The target is an acyl-CoA thioester hydrolase from Desulfovibrionales.

Target sequence: MPKLSENFPQPEVWHKHKVFYGETDAMGVVYYANYLKWFEIARNTYISQQGLTYSEIEAKGVFLPVREAHCRYYKPAHFDEIIYIRAAISEWKRASFKFIYEITNYEKSIVLALGYTVHPCVDKKGKPIAVPSWLKQACTIT

Starting binder sequence: DVNLSDEEFKEGAKILDAMSDSDIRKLFEAFKKKSPESLREMRKLVVKILVMGEDSETINRVMAKVTKVYRQVAQ

Here is the predicted structure of the unmutated complex.
């Protein structure tokens, strides 16, 4: 069984989420694709903690699509459970960066899922551009 | 979230650009004295003012200065 990372990158966020009925199948187990939506919510919380929104970043001509998404499921989440989505940027490359995620139970004692997403930086035409240094600077200290 | 006009963002960014390392340190130290949370909130505001109020080259330069000073104060 995977353990909660002791060396998780900083800054990080912990997004608290209560599992809705509409996120589950007939057996009360969360449908796998909703984990990717939870990753997106955690990224929005992360960016908000830096003082920005994705719309504001896009207004500066910087677009951050998802190129890769990965989720590994260890234990199911169920309707009405409270879970946490832990997120941080783990790696910066010249024209991309990587978010990593850990999803836990309420007590933050059990890992339910692990994942990552990879984000190229592109202009409005979809052409790769370097990660702006201001964006990297905004995301290095909490 | 902050309700500033475009003009208010530009004016705030000009003020931040003109501030020395010492001026920025005094600003952050004053908010740190109130609480660690108020320091974090002040940093968030500074980031938003710079991004919304300046062009990319100015943002990069001033953000580097602000981040350097913030790290010194926050440790």

All structures and binding outcomes described here are computed predictions, not measurements.

## Design 1: M52R/E54G

In the starting binder, our first reference, Met52 on helix 3 rests against target Glu56, and loop residue Glu54 hydrogen bonds through its backbone to target Lys60. What does M52R/E54G do?

Result: The design is superior by the score and becomes the reference. Arg52 adds a salt bridge to target Glu56, Gly54 keeps the backbone bond, and binder Lys48 gains a hydrogen bond to the backbone of target Gly51. Pairing opposite charges plausibly helps, though neither edit is tested alone.

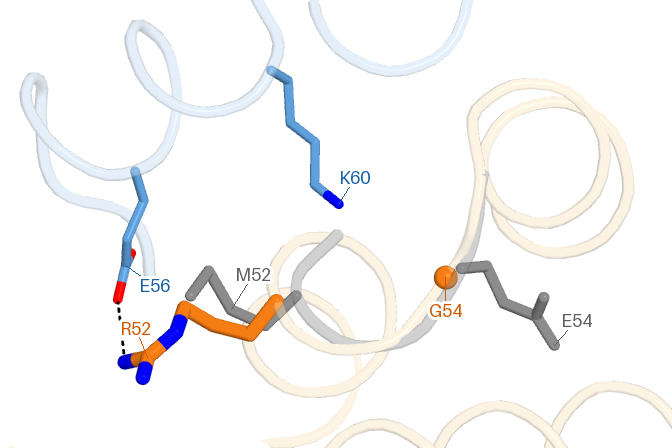
M52R/E54G is shown with old side chains in gray, new ones in orange, and target Glu56 and Lys60 in blue. In every panel, a dashed line is a polar contact in that particular model; the description keeps to bonds found in a majority of the models.

## Design 2: N60F

Binder Asn60, on helix 4, hydrogen bonds to target Ser133 and the backbone of target Trp134. How does N60F compare?

Result: By the score it is inferior, so the reference stays. Phe60 lies against target Ser133 but makes neither bond. Its ring lacks the donor and acceptor of an amide, which probably explains the decline.

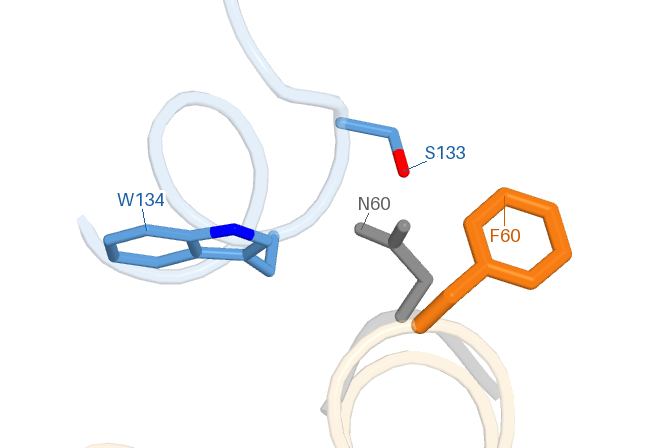
N60F is shown beside target Ser133 and Trp134.

## Design 3: R43K/I59R

On binder helix 3, Arg43 hydrogen bonds to the target's Gln50 and Ala138 backbone and touches its Ile141. On helix 4, Ile59 meets target Lys60 and Trp134. What follows from R43K/I59R?

Result: This pair is inferior by the score and is dropped. Lys43 still bonds to target Gln50 but no longer to Ala138. Arg59 keeps both neighbors while bringing a positive charge close to target Lys60, which loses its bond to binder Gly54. Repulsion and lost hydrogen bonds may both contribute.

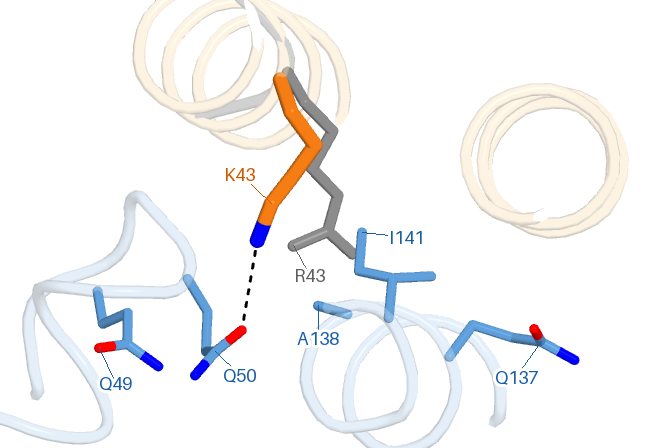
R43K appears with target Gln49, Gln50, Gln137, Ala138 and Ile141.

## Design 4: R43Q/I59L

Binder Arg43 again starts with bonds to target Gln50 and Ala138, and Ile59 sits against target Lys60 and Trp134. How does R43Q/I59L fare?

Result: The design is inferior to the reference by the score. Gln43 touches target Ile141 but forms neither hydrogen bond, whereas Leu59 preserves isoleucine's contacts. This points toward the loss of arginine's long reach and hydrogen bond donors, without ruling out an effect of Leu59.

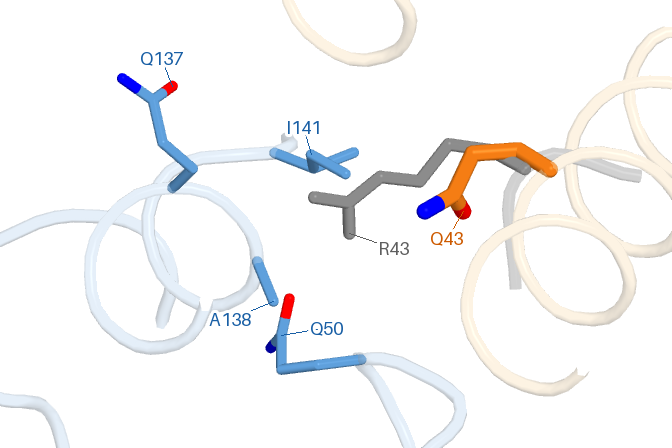
R43Q is drawn among target Gln50, Gln137, Ala138 and Ile141.

## Design 5: R71T

Arg71, on binder helix 4, only grazes target Thr140 in the reference. Does R71T make a difference?

Result: The two are about level by the score, and Arg71 stays. Thr71 just brushes target Ile141. Exchanging one marginal contact for another apparently matters little here.

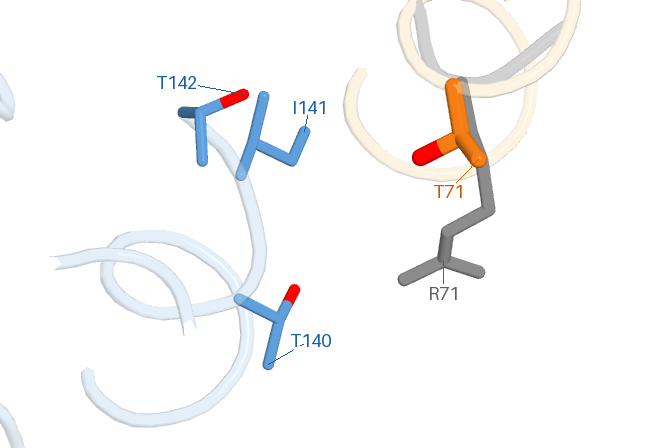
R71T is shown near target Thr140, Ile141 and Thr142.

## Design 6: V51Y/M63V

Binder Val51, on helix 3, nestles against target Leu52 and Trp134, with a backbone hydrogen bond to target Lys60. Met63, on helix 4, touches the same tryptophan. What happens with V51Y/M63V?

Result: Far inferior by the score, this design is set aside. The binder cannot be placed reliably, so its new contacts are unknown. Tyrosine may crowd a site that suits valine, and Val63 may fall short of target Trp134.

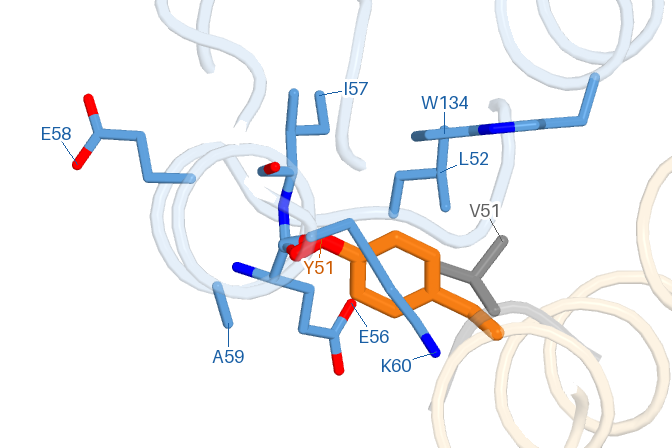
V51Y appears with target residues including Leu52, Glu56, Lys60 and Trp134.

## Design 7: K44Q/M63W

Lys44, on binder helix 3, lies along target Gln49, Gln50 and Gly51, while binder Met63 contacts target Trp134. Where does K44Q/M63W stand?

Result: It is far inferior by the score, and the reference holds. No dependable bound arrangement emerges. A rigid tryptophan might fit poorly where flexible methionine sits, but its effect cannot be separated from that of Gln44.

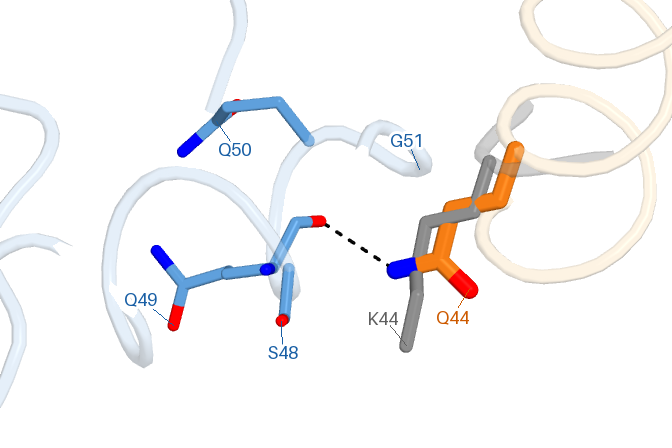
K44Q is drawn beside target Ser48, Gln49, Gln50 and Gly51.

## Design 8: K48R

Binder Lys48, on helix 3, touches target Gly51 and Glu56, hydrogen bonding to the glycine backbone and forming a salt bridge with the glutamate. What is the effect of K48R?

Result: The edit is inferior by the score and is not kept. Arg48 retains the salt bridge but loses the hydrogen bond and close packing. Charge alone seems insufficient: lysine's compact tip probably fits here more neatly than arginine's broad, flat one.

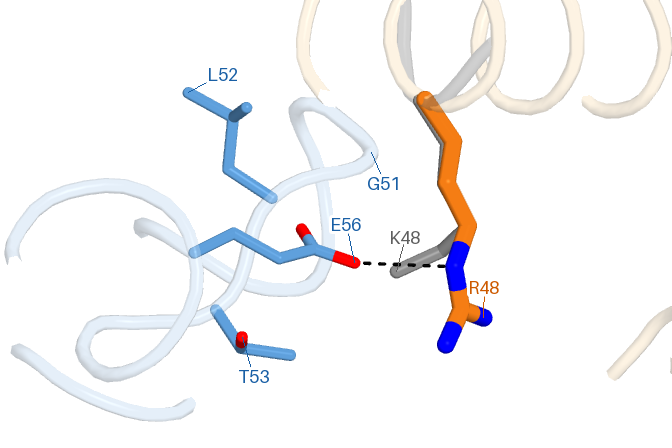
K48R is shown with target Gly51, Leu52, Thr53 and Glu56.

## Design 9: K44R/I59F

Binder Lys44 runs beside target Gln49, Gln50 and Gly51, and binder Ile59 rests on target Lys60 and Trp134. How does K44R/I59F turn out?

Result: By the score the pair is far inferior, leaving the reference in place. The binder's position is too uncertain for contacts to explain why. Both side chains grow, so crowding is one possibility.

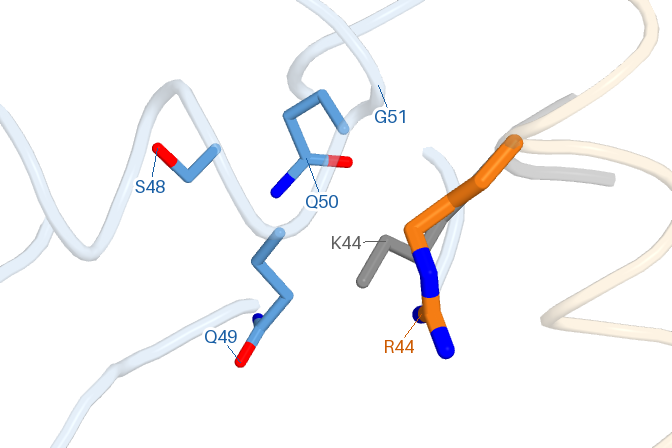
K44R appears alongside target Ser48, Gln49, Gln50 and Gly51.

## Design 10: K44M

Binder Lys44 touches target Gln49, Gln50 and Gly51. What does K44M, which substitutes an uncharged chain of similar length, do?

Result: The design roughly ties by the score, so Lys44 remains. Met44 touches the same target residues, suggesting that lysine contributes here mainly through its hydrocarbon stem, with little need for the charge.

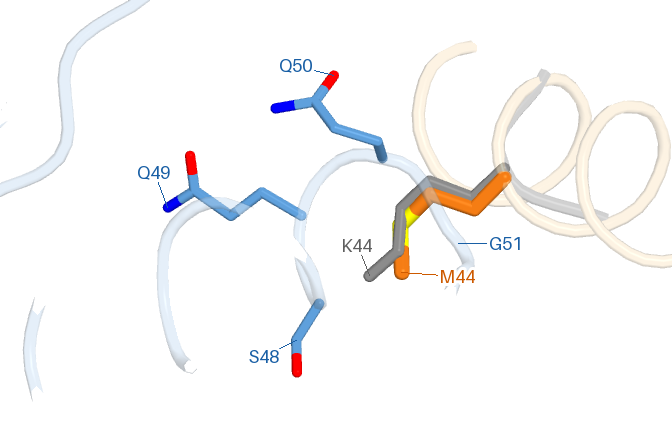
K44M is drawn with target Ser48, Gln49, Gln50 and Gly51.

## Design 11: V47L/V51K

Val47 and Val51, a turn apart on binder helix 3, both contact target Leu52. Val51 also touches target Trp134 and bonds through its backbone to target Lys60. What comes of V47L/V51K?

Result: This design is far inferior by the score and is discarded. The prediction yields no trustworthy placement. Leucine adds bulk and lysine brings charge to a hydrophobic patch, and either could disrupt the fit.

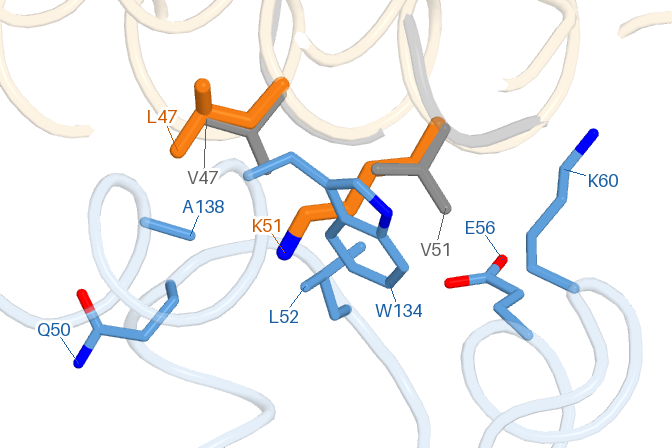
V47L/V51K is overlaid on the reference pose, with target Gln50, Leu52, Glu56, Lys60, Trp134 and Ala138.

## Design 12: K44R/G54I

Binder Lys44 lies against target Gln49, Gln50 and Gly51, and Gly54 in the binder's loop makes a backbone hydrogen bond to target Lys60. How does K44R/G54I compare?

Result: The pair is superior by the score, and both edits enter the reference. Arg44 and Ile54 repeat their predecessors' contacts, while target Lys60 now touches binder Val51 in place of Ile59. These contacts do not clearly explain the gain. Since Arg44 is accommodated here, I59F becomes the likelier cause of the decline in design 9.

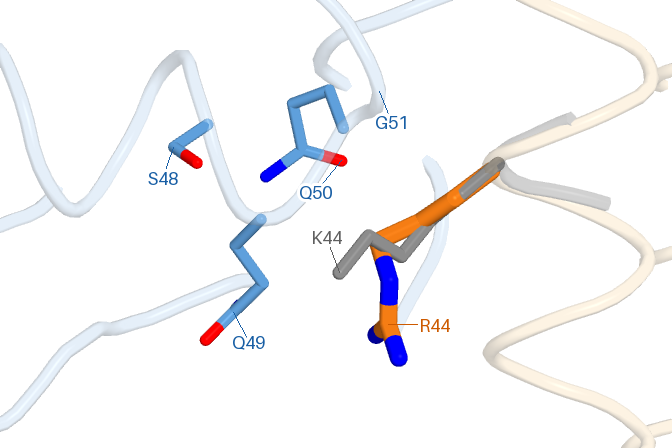
K44R is shown next to target Ser48, Gln49, Gln50 and Gly51.

## Design 13: A74K

Ala74, near the end of binder helix 4, has no consistent contact with the target. Does A74K change anything?

Result: Superior by the score, this design becomes the reference. Lys74 reaches target Ile141 and Thr142 and hydrogen bonds to the Thr142 backbone. Binder Tyr70 also gains a bond to that backbone, and binder Arg43 to the backbone of target Ile141. The longer side chain probably helps secure the end of the target chain, which alanine cannot readily reach.

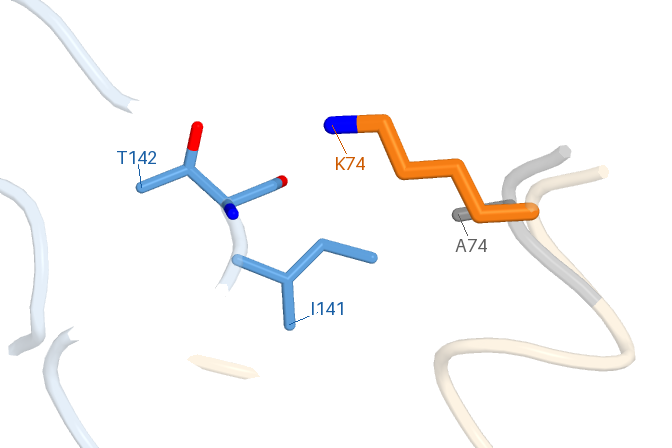
A74K appears beside target Ile141 and Thr142.

## Design 14: N60K/Y70F

Binder Asn60 hydrogen bonds to the target's Ser133 and Trp134 backbone. Further along helix 4, Tyr70 leans on target Ile141 and Thr142 and bonds to the latter's backbone. What does N60K/Y70F bring?

Result: It is far inferior by the score, and neither edit is kept. The binder's new Lys60 only skims target Ser133 and Gln137. Phe70, lacking a hydroxyl, retains just the contact with target Ile141. Lost hydrogen bonds at both sites are a likely cause, consistent with design 2.

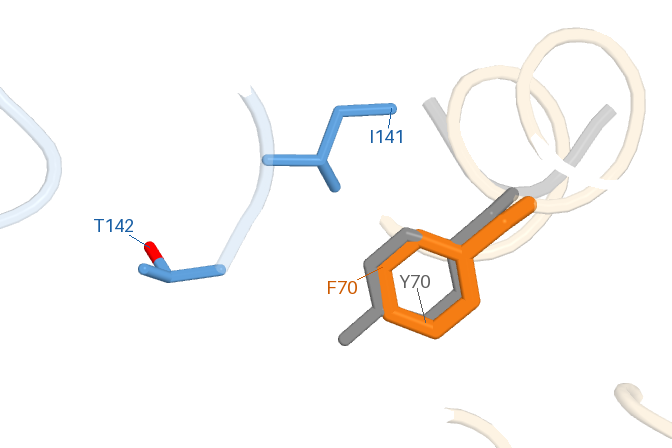
Y70F is drawn with target Ile141 and Thr142.

## Design 15: R44Y/R71P

Binder Arg44 spans target Gln49, Gln50 and Gly51. In the current reference, binder Arg71 hydrogen bonds to target Thr140 and touches target Ile141. How does R44Y/R71P fare?

Result: The reference stays, as this pair is far inferior by the score. Tyr44 engages only target Gln49, including a bond to its backbone, and Pro71 makes no lasting contact. Binder Arg43 and Tyr70 lose their bonds to target Ile141 and Thr142, respectively. Proline may distort helix 4, although Tyr44 could share responsibility.

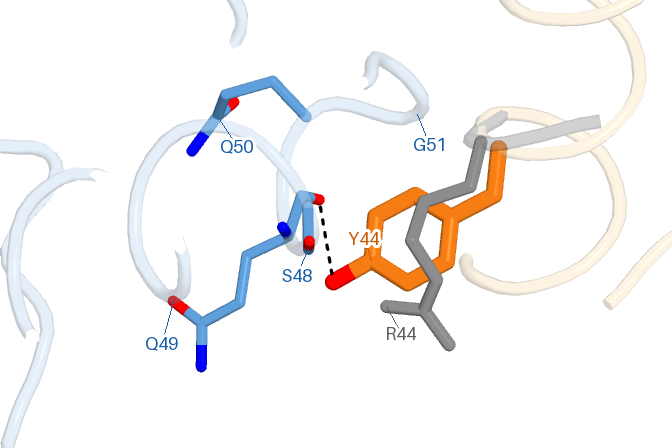
R44Y is shown near target Ser48, Gln49, Gln50 and Gly51.

## Design 16: R44Q/V47Y

Binder Arg44 contacts target Gln49, Gln50 and Gly51, and binder Val47 sits against target Leu52. What follows from R44Q/V47Y?

Result: By the score this design is far inferior, and it is dropped. Gln44 touches target Gly51 and bonds to the backbone of target Gln49. Tyr47 leaves target Leu52 for Ala138 and Ile141, while binder Arg43 loses its hydrogen bonds to target Gln50, Ala138 and Ile141. The large ring seems to intrude on Arg43's site, though that edit is not isolated.

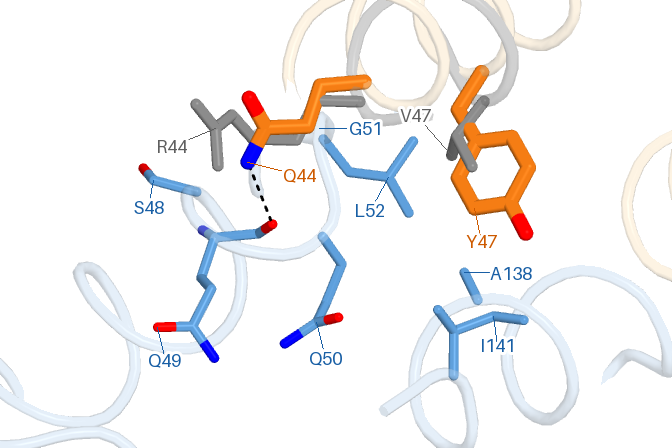
R44Q/V47Y appears with target residues including Gln49, Gly51, Leu52, Ala138 and Ile141.

## Design 17: K48N/V51Y

Binder Lys48 bonds to target Gly51 and pairs with target Glu56, while binder Val51 meets target Leu52, Lys60 and Trp134. Where does K48N/V51Y stand?

Result: The pair is far inferior by the score and is not adopted. No credible complex is predicted, as in design 6, which also carries V51Y. Crowding by tyrosine is a reasonable suspicion, but neutral Asn48 also cannot form the salt bridge.

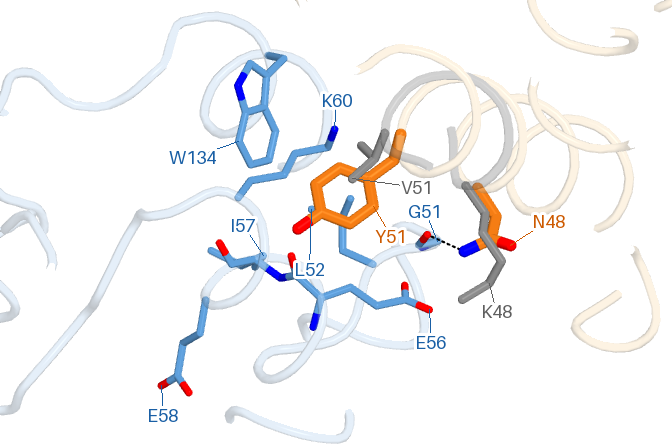
K48N/V51Y is drawn with target residues including Gly51, Leu52, Glu56, Lys60 and Trp134.

## What the predictions favor

The best overall is design 13, which carries K44R/M52R/E54I/A74K relative to the start. It is far superior to the starting binder by the score, and its interface is confidently predicted.

Final binder sequence: DVNLSDEEFKEGAKILDAMSDSDIRKLFEAFKKKSPESLREMRRLVVKILVRGIDSETINRVMAKVTKVYRQVKQ

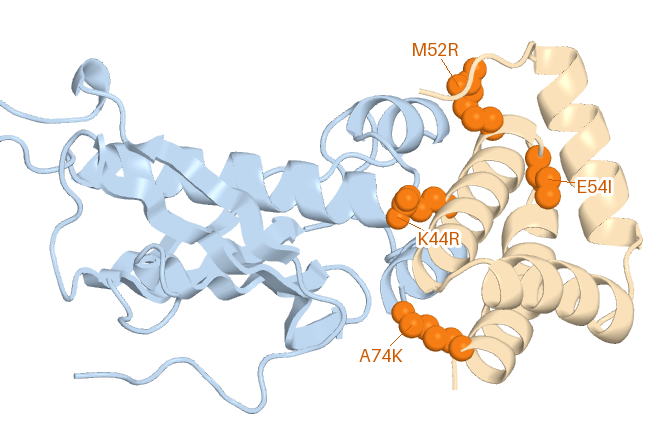
The whole final complex shows the target in pale blue and the binder in pale orange, with side chains that differ from the start as orange spheres.

The predictions favor a hydrophobic center of modest side chains, with binder Val47, Val51, Ile59 and Met63 covering target Leu52 and Trp134. Every design placing an aromatic or charged residue at these positions is inferior by the score, although each carries a second edit.

Around that center, they favor well-placed polar groups. Binder Lys48 and Arg52 pair with target Glu56, and binder Asn60 bonds to target Ser133 and Trp134. Binder Arg43 links target Gln50 with the backbone of target Ala138 and Ile141, while binder Tyr70 and Lys74 reach the backbone of target Thr142. Single edits give the clearest support for Lys48, Asn60 and Lys74.

There is more freedom at binder position 44, which accepts long, flexible lysine, methionine or arginine, and at position 54, which contacts the target through its backbone. Position 71 tolerates threonine, at least before Lys74 is added. The predictions argue against bulk or charge in the hydrophobic center, proline within helix 4, and edits that give up hydrogen bonds to the target's backbone, even when they preserve charge.